This design run starts from a minibinder, a 74-residue helical protein, modelled against a Mutator family transposase from Bacteria; the target sequence shown may be just one domain of it.

Target sequence: MDEAKAWQARPLEALYPIVYQDCTHVKTRDSGAVRAKAVYLALGINMAGEKEILGLWIAQTEGAKFWLQVVTELKNRGVVDIFIACVDGLKGFPKAIEAVYPQTAVQLCGVHMVRHSLNCVSWKMRKAVAADLKTVYSAATADEAVLRLEEFADQWGQDYPTIVKSWRSNWPRIVPFFEYPP
Starting binder: MNLKELNLRHPDLREMFRNILRDLLFPRSRREFARAERDFPRFLRRASRAGGGKDYTEEAMRVYREAEKVVRGQ

The two are predicted to dock like this:
């Protein structure tokens, strides 16, 4: 256990050109109950071009304070600069990165956005929901992508209104191949 | 000079490489993607003129190749 704490607190490199977050859920025994908890990974590409796990965090509550803590820990462990931070559109995360690393380009990744959307979808429905979300981000034009999003909303919006709301609010950052400027 | 040192001494080159990586990973059009691919050799030449050496070039190419792998998985 002390070795895990030392690893999590270890000095990091001064520059990671690309950092991205990944989230998974695990069941743990906590206060006498089994609960699903969000486990967040920060993954970085270092100066050797190698992928490196920068840290793990378990969130009891997900909010701006938690994300500011995460990003501040990276700074305290020696990270001076990040060129690009790829995030999945979690509230508070882009602002936390901008507060600590104002020169970092913050981007929403469509693949990570799909993964985040599916976290609240039952495993039985994930394949169908993912396939329909793919029609949105793989559309040939921005106008077609809007049409596919509205078709998605018609099919899934009653069951998953938070997915539709998230994709609409993050629309300019989701569709990188369209010629619609942000 | 390595990428860390370039970042400190030449913020215009740091921004150029960041923008190349951004446009490679998150292009807003196929034209922007193609421009990022063309801009990378130009970036390497500018960095070489600014005092970048062999270690710098190898680091930049490794980072660029890793970004290319991510794009091809999309």
């Amino acid at each position: 256990m002390d070795e895990a704490k030392a690893w999590q607190a270890r000095p990091l490199e001064a520059l990671y050109p690309i950092v991205y977050q990944d989230c998974t859920h695990v069941k743990t025994r906590d206060s006498g109950a089994v609960r699903a908890k969000a486990v967040y990974l920060a993954l970085g590409i270092n100066m050797a071009g190698e992928k490196e796990i920068l840290g793990l965090w378990i969130a009891q509550t997900e909010g701006a304070k938690f994300w500011l803590q995460v990003v501040t820990e990276l700074k305290n462990r020696g990270v001076v600069d990040i060129f690009i931070a790829c995030v999945d559109g979690l509230k508070g995360f882009p602002k936390a990165i901008e507060a600590v690393y104002p020169q970092t380009a913050v981007q929403l990744c469509g693949v990570h956005m799909v993964r985040h959307s599916l976290n609240c979808v039952s495993w039985k429905m994930r394949k169908a929901v993912a396939a329909d979300l793919k029609t949105v981000y793989s559309a040939a034009t921005a106008d077609e992508a809007v049409l596919r999003l509205e078709e998605f909303a018609d099919q899934w919006g009653q069951d998953y209104p938070t997915i539709v709301k998230s994709w609409r609010s993050n629309w300019p950052r989701i569709v990188p191949f369209f010629e619609y400027p942000p | 000079m390595n990428l860390k040192e370039l970042n400190l001494r030449h913020p215009d080159l740091r921004e150029m490489f960041r923008n190349i990586l951004r446009d490679l990973l998150f292009p807003r059009s196929r034209r922007e993607f193609a421009r990022a691919e063309r801009d990378f050799p130009r970036f390497l030449r500018r960095a070489s003129r600014a005092g970048g050496g062999k270690d710098y070039t190898e680091e930049a190419m490794r980072v660029y190749r890793e970004a290319e792998k991510v794009v091809r998985g999309q």

The starting design lays three of its helices on the target. In helix 1, L3 rests on the target's M47, K4 on A14, and N7 hydrogen-bonds to D81. Helix 2 supplies the middle: R14 forms a salt bridge with D81, F17 and R18 cover F83, L25 meets I18, and F26 sits among C86, Q107 and C109. On helix 4, E59 and R62 lie against M47 and A48, V63 against P17, and E66 pairs with K51 while resting on I45. So the site mixes greasy patches with a few charges.

All structures and binding effects here are computed estimates, and only experiments could confirm them. Each step is compared with the running best, the best design so far.

### Step 1: D12E + V70T

Q: What do a longer acid at D12 (helix 2) and a polar threonine at V70 (helix 4) do to the starting design?

A: D12E + V70T is predicted to be helpful, and becomes the running best. Residue 12 has no lasting contact with the target before or after. Residue 70 had none as valine, while T70 lightly meets the target's Y20. Threonine's hydroxyl may suit the edge of a tyrosine, but the two swaps came together, so neither earns the credit.

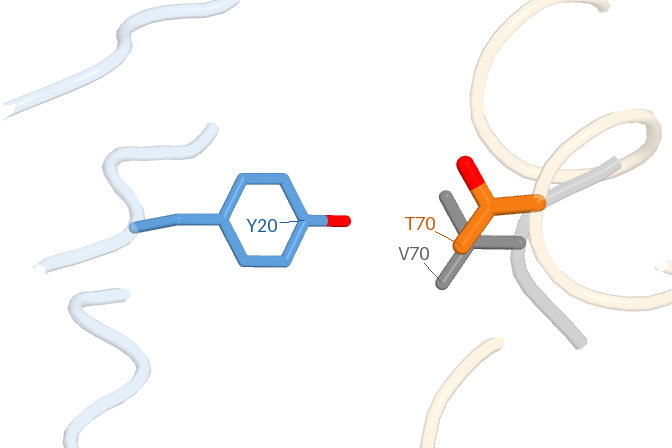
Close-up of V70T, with the old side chain in gray, the new one in orange and the target's Y20 in blue. Each close-up shows one of several predicted models, with close polar atoms joined by dashes; the discussion ignores those that don't recur across predictions.

### Step 2: P27D

Q: P27 sits in the loop after helix 2. What if it becomes an aspartate?

A: P27D is predicted to be helpful, and is carried forward. The proline only grazed the target's F177 and Y180, and D27 only grazes P176. The larger change is in how the binder sits: K4 gains a salt bridge with E13 and a contact with M47, which F17 also reaches. In exchange, E59, R62 and E66 lose contacts, including the E66 pairing with K51. The K4–E13 charge pair may help pay for those losses, though the contacts don't settle it.

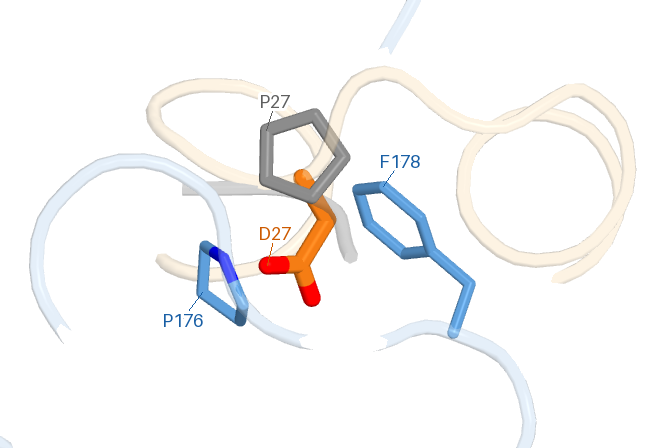
Close-up of P27D, with the old binder laid onto the new pose and the target's P176 and F178 shown.

### Step 3: R31L + E66M

Q: Can two charged residues, R31 on helix 3 and E66 on helix 4, give way to greasy ones?

A: R31L + E66M is predicted to be very harmful, so the running best stays. R31 had no lasting contact to lose, but E66 lay against the target's I45 and G49. The model finds no dependable placement for the variant, so its new contacts can't be read. Losing the acid near K51 is one possible reason; the pair doesn't show which swap matters.

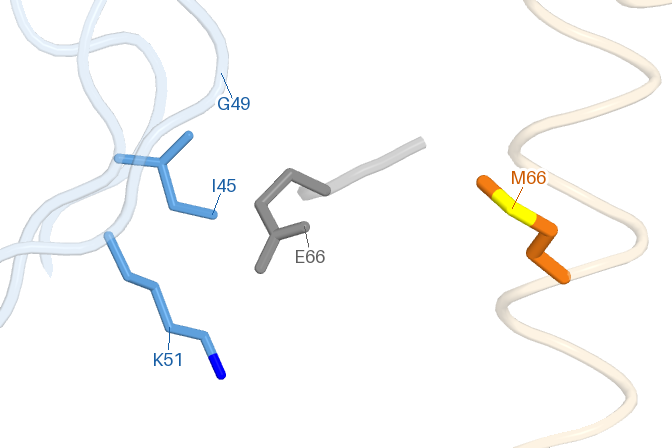
Close-up of E66M, with the variant laid onto the earlier design's pose near the target's I45, G49 and K51.

### Step 4: K4E

Q: What if the charge of K4, on helix 1, is reversed?

A: K4E is predicted to be very harmful, and is dropped. K4 paired with the target's E13 and rested on M47; E4 keeps only faint contact with A14 and L15. Two acids repel, which probably explains much of the loss. The binder also resettles: E66 regains its salt bridge with K51, yet F17 loses M47 and F26 loses I84.

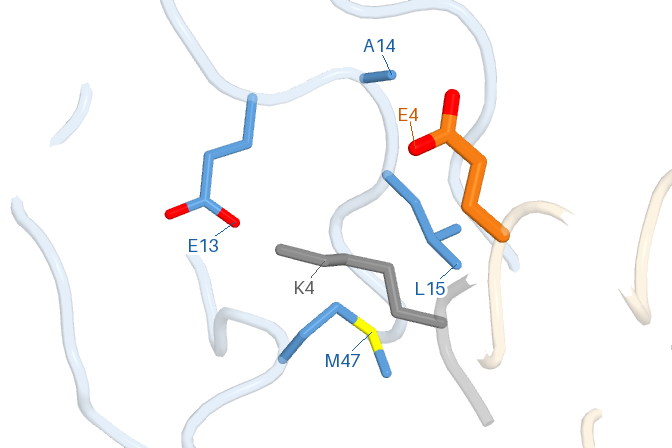
Close-up of K4E beside the target's E13, A14, L15 and M47.

### Step 5: F26T

Q: F26 sits near the end of helix 2. Would a small, polar threonine do there?

A: F26T is predicted to be very harmful, and the running best stands. F26 filled a spot among the target's I84, C86 and Q107. Threonine is smaller and has no aromatic ring, so it likely leaves much of that surface uncovered. No trustworthy pose emerges to show what T26 touches.

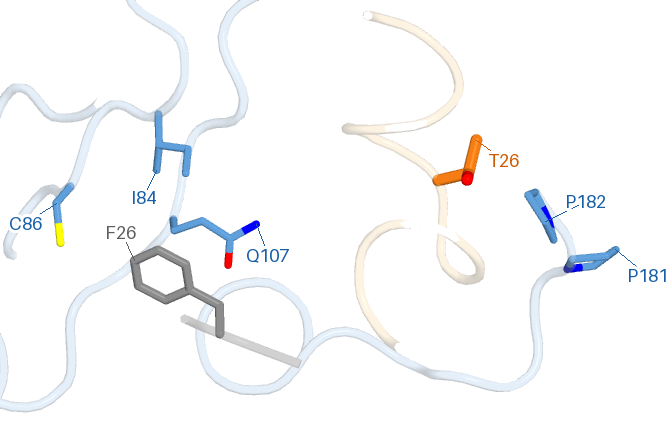
Close-up of F26T, with the variant laid onto the earlier design's pose near the target's I84, C86, Q107, P181 and P182.

### Step 6: L8Y + R28E + V71I

Q: What follows from a tyrosine at L8 (helix 1), an acid at R28 (loop) and a slightly larger V71 (helix 4)?

A: L8Y + R28E + V71I is predicted to be very harmful, and isn't kept. L8 rested on the target's A14 and L15, V71 lightly met I18, C109 and V111, and R28 held nothing steadily. Tyrosine's extra bulk and hydroxyl may not suit the spot L8 fills, but three swaps at once hide the cause, and the variant's pose is unreliable.

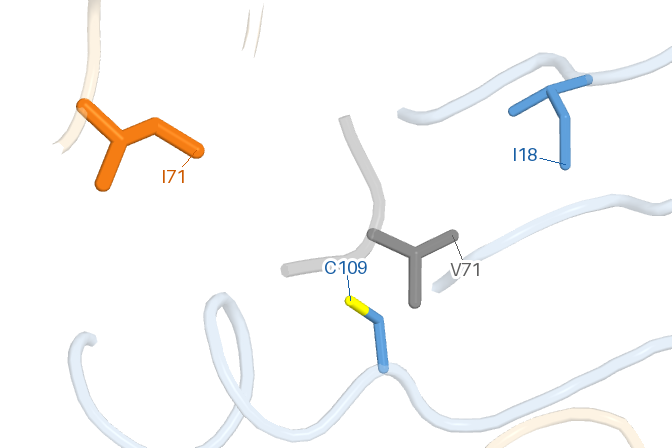
Close-up of V71I, with the variant laid onto the earlier design's pose near the target's I18 and C109.

### Step 7: K4S + A67I + V71A

Q: What if K4 loses its charge while, on helix 4, A67 grows and V71 shrinks?

A: K4S + A67I + V71A is predicted to be very harmful, and the running best is unchanged. Serine can't replace K4's salt bridge with the target's E13, a likely part of the cost. A67 touched I18 and V71 lightly met the same residue, so either of those swaps could also contribute. The model offers no firm pose to separate them.

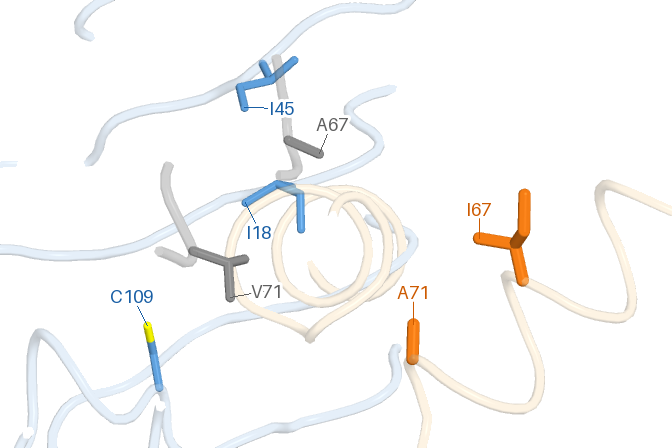
Close-up of A67I and V71A, with the variant laid onto the earlier design's pose near the target's I18, I45 and C109.

### Step 8: E68S

Q: E68, on helix 4, holds no steady contact with the target. Is it free to become serine?

A: E68S is predicted to be very harmful, despite that apparent freedom, and is set aside. Residue 68 touches nothing lasting before or after, yet the binder shifts. K4 loses its salt bridge with the target's E13, F17 loses M47 and F26 loses I84, while R22 gains Q107 and L25 gains I18 and I84. The contacts don't explain why this swap should cause the shift.

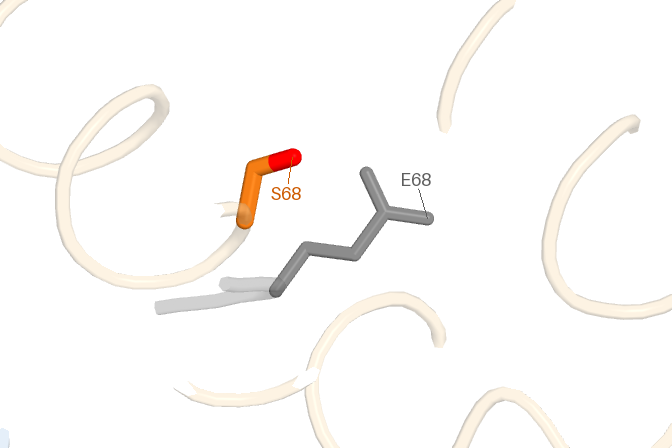
Close-up of E68S, with no target residue near enough to be drawn.

### Step 9: R31M + V71I

Q: How do a greasy methionine at R31 (helix 3) and an isoleucine at V71 (helix 4) fare together?

A: R31M + V71I is predicted to be very harmful, leaving the running best in place. R31 had no lasting contact, and V71 only light ones with the target's I18, C109 and V111. Such modest contacts don't account for so large a drop, and the uncertain pose gives no further clue.

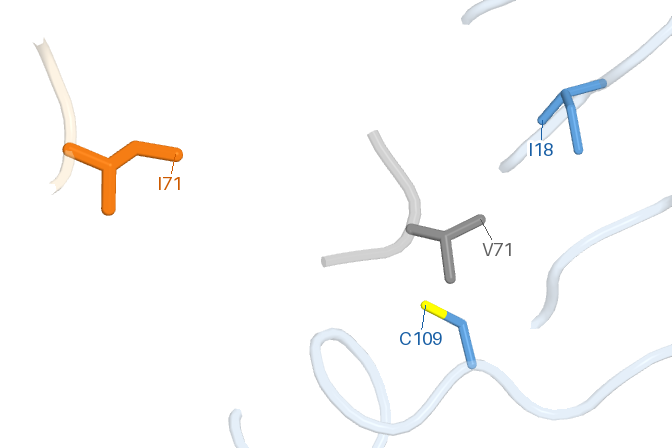
Close-up of V71I, with the variant laid onto the earlier design's pose near the target's I18 and C109.

### Step 10: F17M + R72E

Q: Can a flexible methionine replace F17 on helix 2, with R72 on helix 4 turned acidic?

A: F17M + R72E is predicted to be very harmful, and goes no further. F17 covered the target's M47 and F83, while R72 just touched V111. Methionine is greasy but lacks the ring that may matter beside F83. R72E could share the blame, and no clear pose is left to examine.

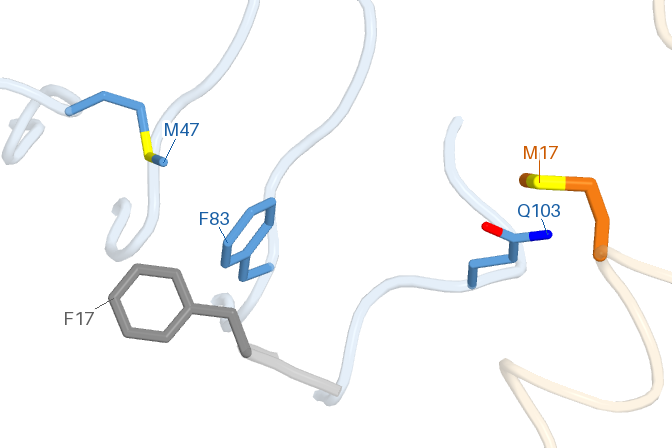
Close-up of F17M, with the variant laid onto the earlier design's pose near the target's M47, F83 and Q103.

### Step 11: L21V + F26R + E32A

Q: What if L21 is trimmed and F26 becomes a charged arginine, both on helix 2, while E32 on helix 3 becomes alanine?

A: L21V + F26R + E32A is predicted to be very harmful, so the running best holds. L21 rested on the target's F83 and F26 on I84, C86 and Q107; E32 had no steady partner. Putting a charge where an aromatic ring sat is a likely problem, in keeping with F26T, though the other swaps may add to it. Again the pose can't be trusted.

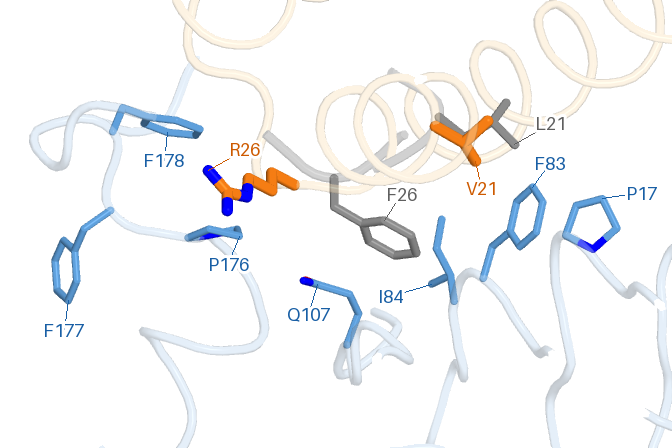
Close-up of F26R and L21V, with the variant laid onto the earlier design's pose near the target's P17, F83, I84, Q107, P176, F177 and F178.

### Step 12: M16E + F33R + A67M

Q: What do charges at M16 (helix 2) and F33 (helix 3) do alongside a longer greasy chain at A67 (helix 4)?

A: M16E + F33R + A67M is predicted to be helpful, and becomes the running best. Residues 16 and 33 have no lasting target contact either way. A67 met only I18, whereas M67 covers both P17 and I18, and R22 gains Q107 while R62 gains G49. Methionine's greater reach may help, but the three swaps weren't tested apart.

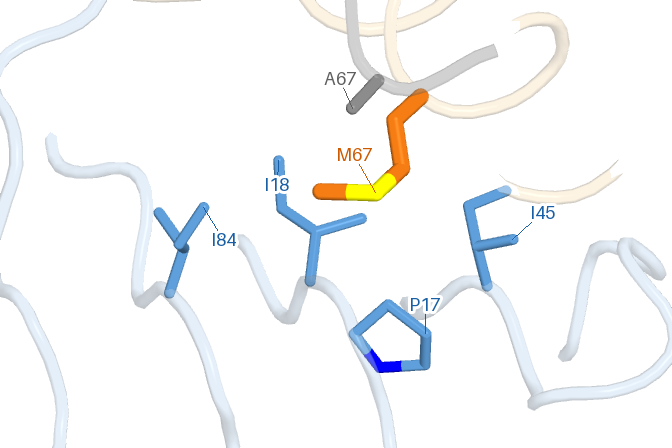
Close-up of A67M among the target's P17, I18, I45 and I84.

### Step 13: R62L + M67W

Q: If M67 can be large, can it be a tryptophan, with R62 one helical turn or so earlier made greasy?

A: R62L + M67W is predicted to be very harmful, and is rejected. W67 meets more of the target (I18, Y20, I45, C86 and C109), and L62 moves from G49 to A48. But the binder shifts, L8 loses A14 and L15, and N7 trades M47 for F83. Tryptophan may be too bulky to fit without disturbing helix 1, though R62L could also play a part.

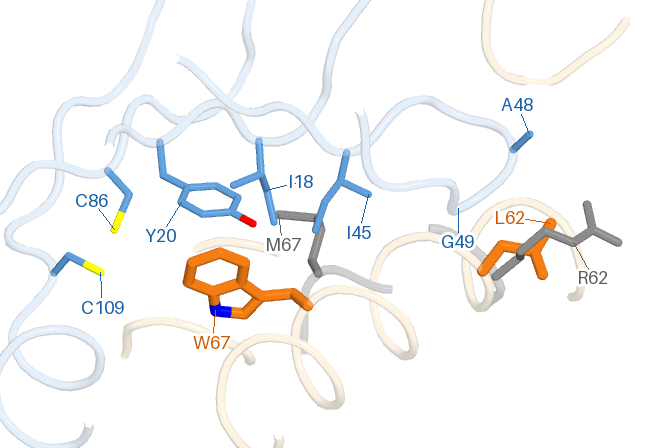
Close-up of M67W and R62L, with the old binder laid onto the new pose near the target's I18, Y20, I45, A48, G49, C86 and C109.

### Step 14: R62E

Q: What if R62, on helix 4, switches from positive to negative on its own?

A: R62E is predicted to be harmless, with no real gain, so the running best stays as it was. R62 rested on the target's G49, and E62 lightly meets A48 and G49. Neither residue carries a charged side chain, which may be why the reversal matters so little.

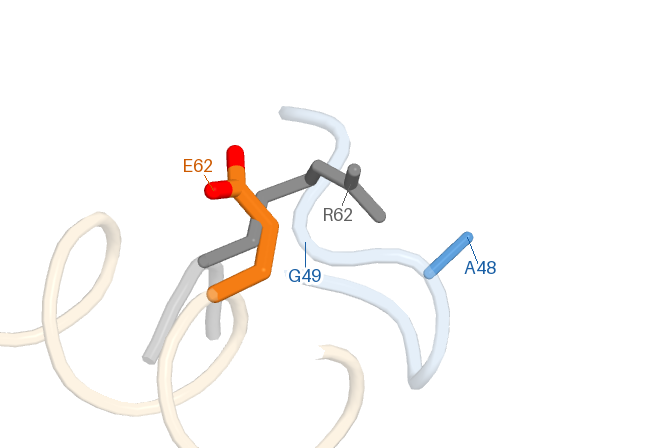
Close-up of R62E beside the target's A48 and G49.

### Step 15: R31K + R72K

Q: Do R31 (helix 3) and R72 (helix 4) need to be arginines, or will lysines serve?

A: R31K + R72K is predicted to be harmless, making little difference, and isn't carried forward. Residue 31 still has no steady contact, and residue 72 still only skims the target's V111. Both swaps keep the positive charge, which fits the small effect.

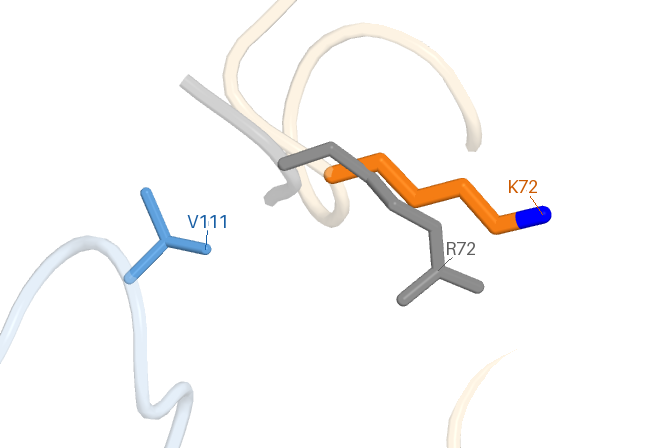
Close-up of R72K beside the target's V111.

### Step 16: N7D + R14K

Q: What happens when N7 on helix 1 becomes an acid and R14 on helix 2 becomes a lysine?

A: N7D + R14K is predicted to be harmful, and the running best remains. K14 keeps R14's salt bridge with the target's D81 and its contacts with L15 and F83. D7 leaves M47 for L15, L8 loses A14 and L15, and R18 loses Q103. The binder's E15 also ends up close to D81, where like charges would repel. The two swaps can't be separated.

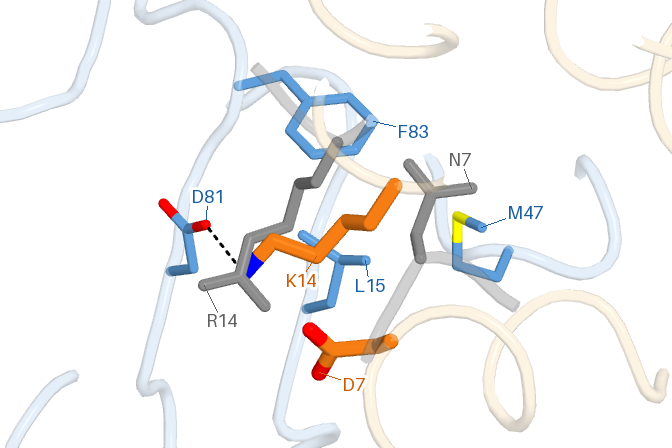
Close-up of R14K and N7D near the target's L15, M47, D81 and F83.

### The final design

The overall best is the design from step 12, carrying D12E, M16E, P27D, F33R, A67M and V70T. It is predicted to bind far better than the start.

Final binder: MNLKELNLRHPELREEFRNILRDLLFDRSRRERARAERDFPRFLRRASRAGGGKDYTEEAMRVYREMEKTVRGQ

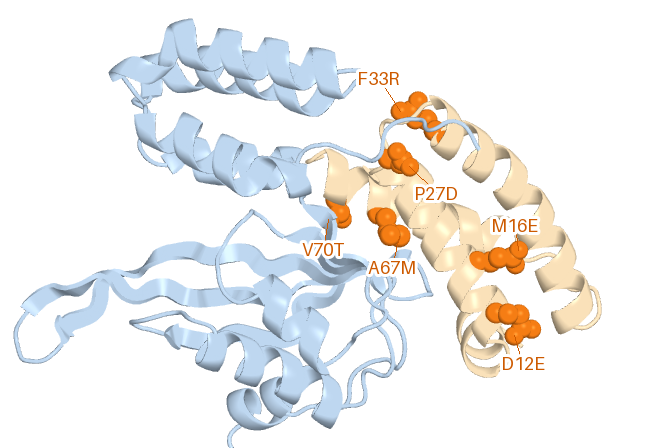
The whole final complex, with the target in pale blue, the binder in pale orange and the side chains that differ from the start as orange spheres.

### What this target wants from a binder

The predictions favor a greasy core framed by well-placed charges. On helix 2, position 26 calls for a large aromatic against the target's I84, Q107 and C109: threonine alone fails there, and arginine fails in company. F17 and L21 cover F83, and L8 covers A14 and L15; changes at these three fared badly, but only alongside other swaps.

Charge matters most clearly at position 4, where a lysine faces E13 and an acid should be avoided. Positive residues at 14 and 18 suit D81, and extra acids nearby look risky. E66 is best kept, with the caution that its only replacement was tested in a pair.

On helix 4, position 67 seems to favor a methionine against P17 and I18; isoleucine and tryptophan appeared only in losing combinations. Position 62 tolerates either charge, and lysines do well enough at 31 and 72. Finally, a residue without target contacts isn't automatically free to change: E68S is predicted to cost a great deal, for reasons the contacts don't reveal.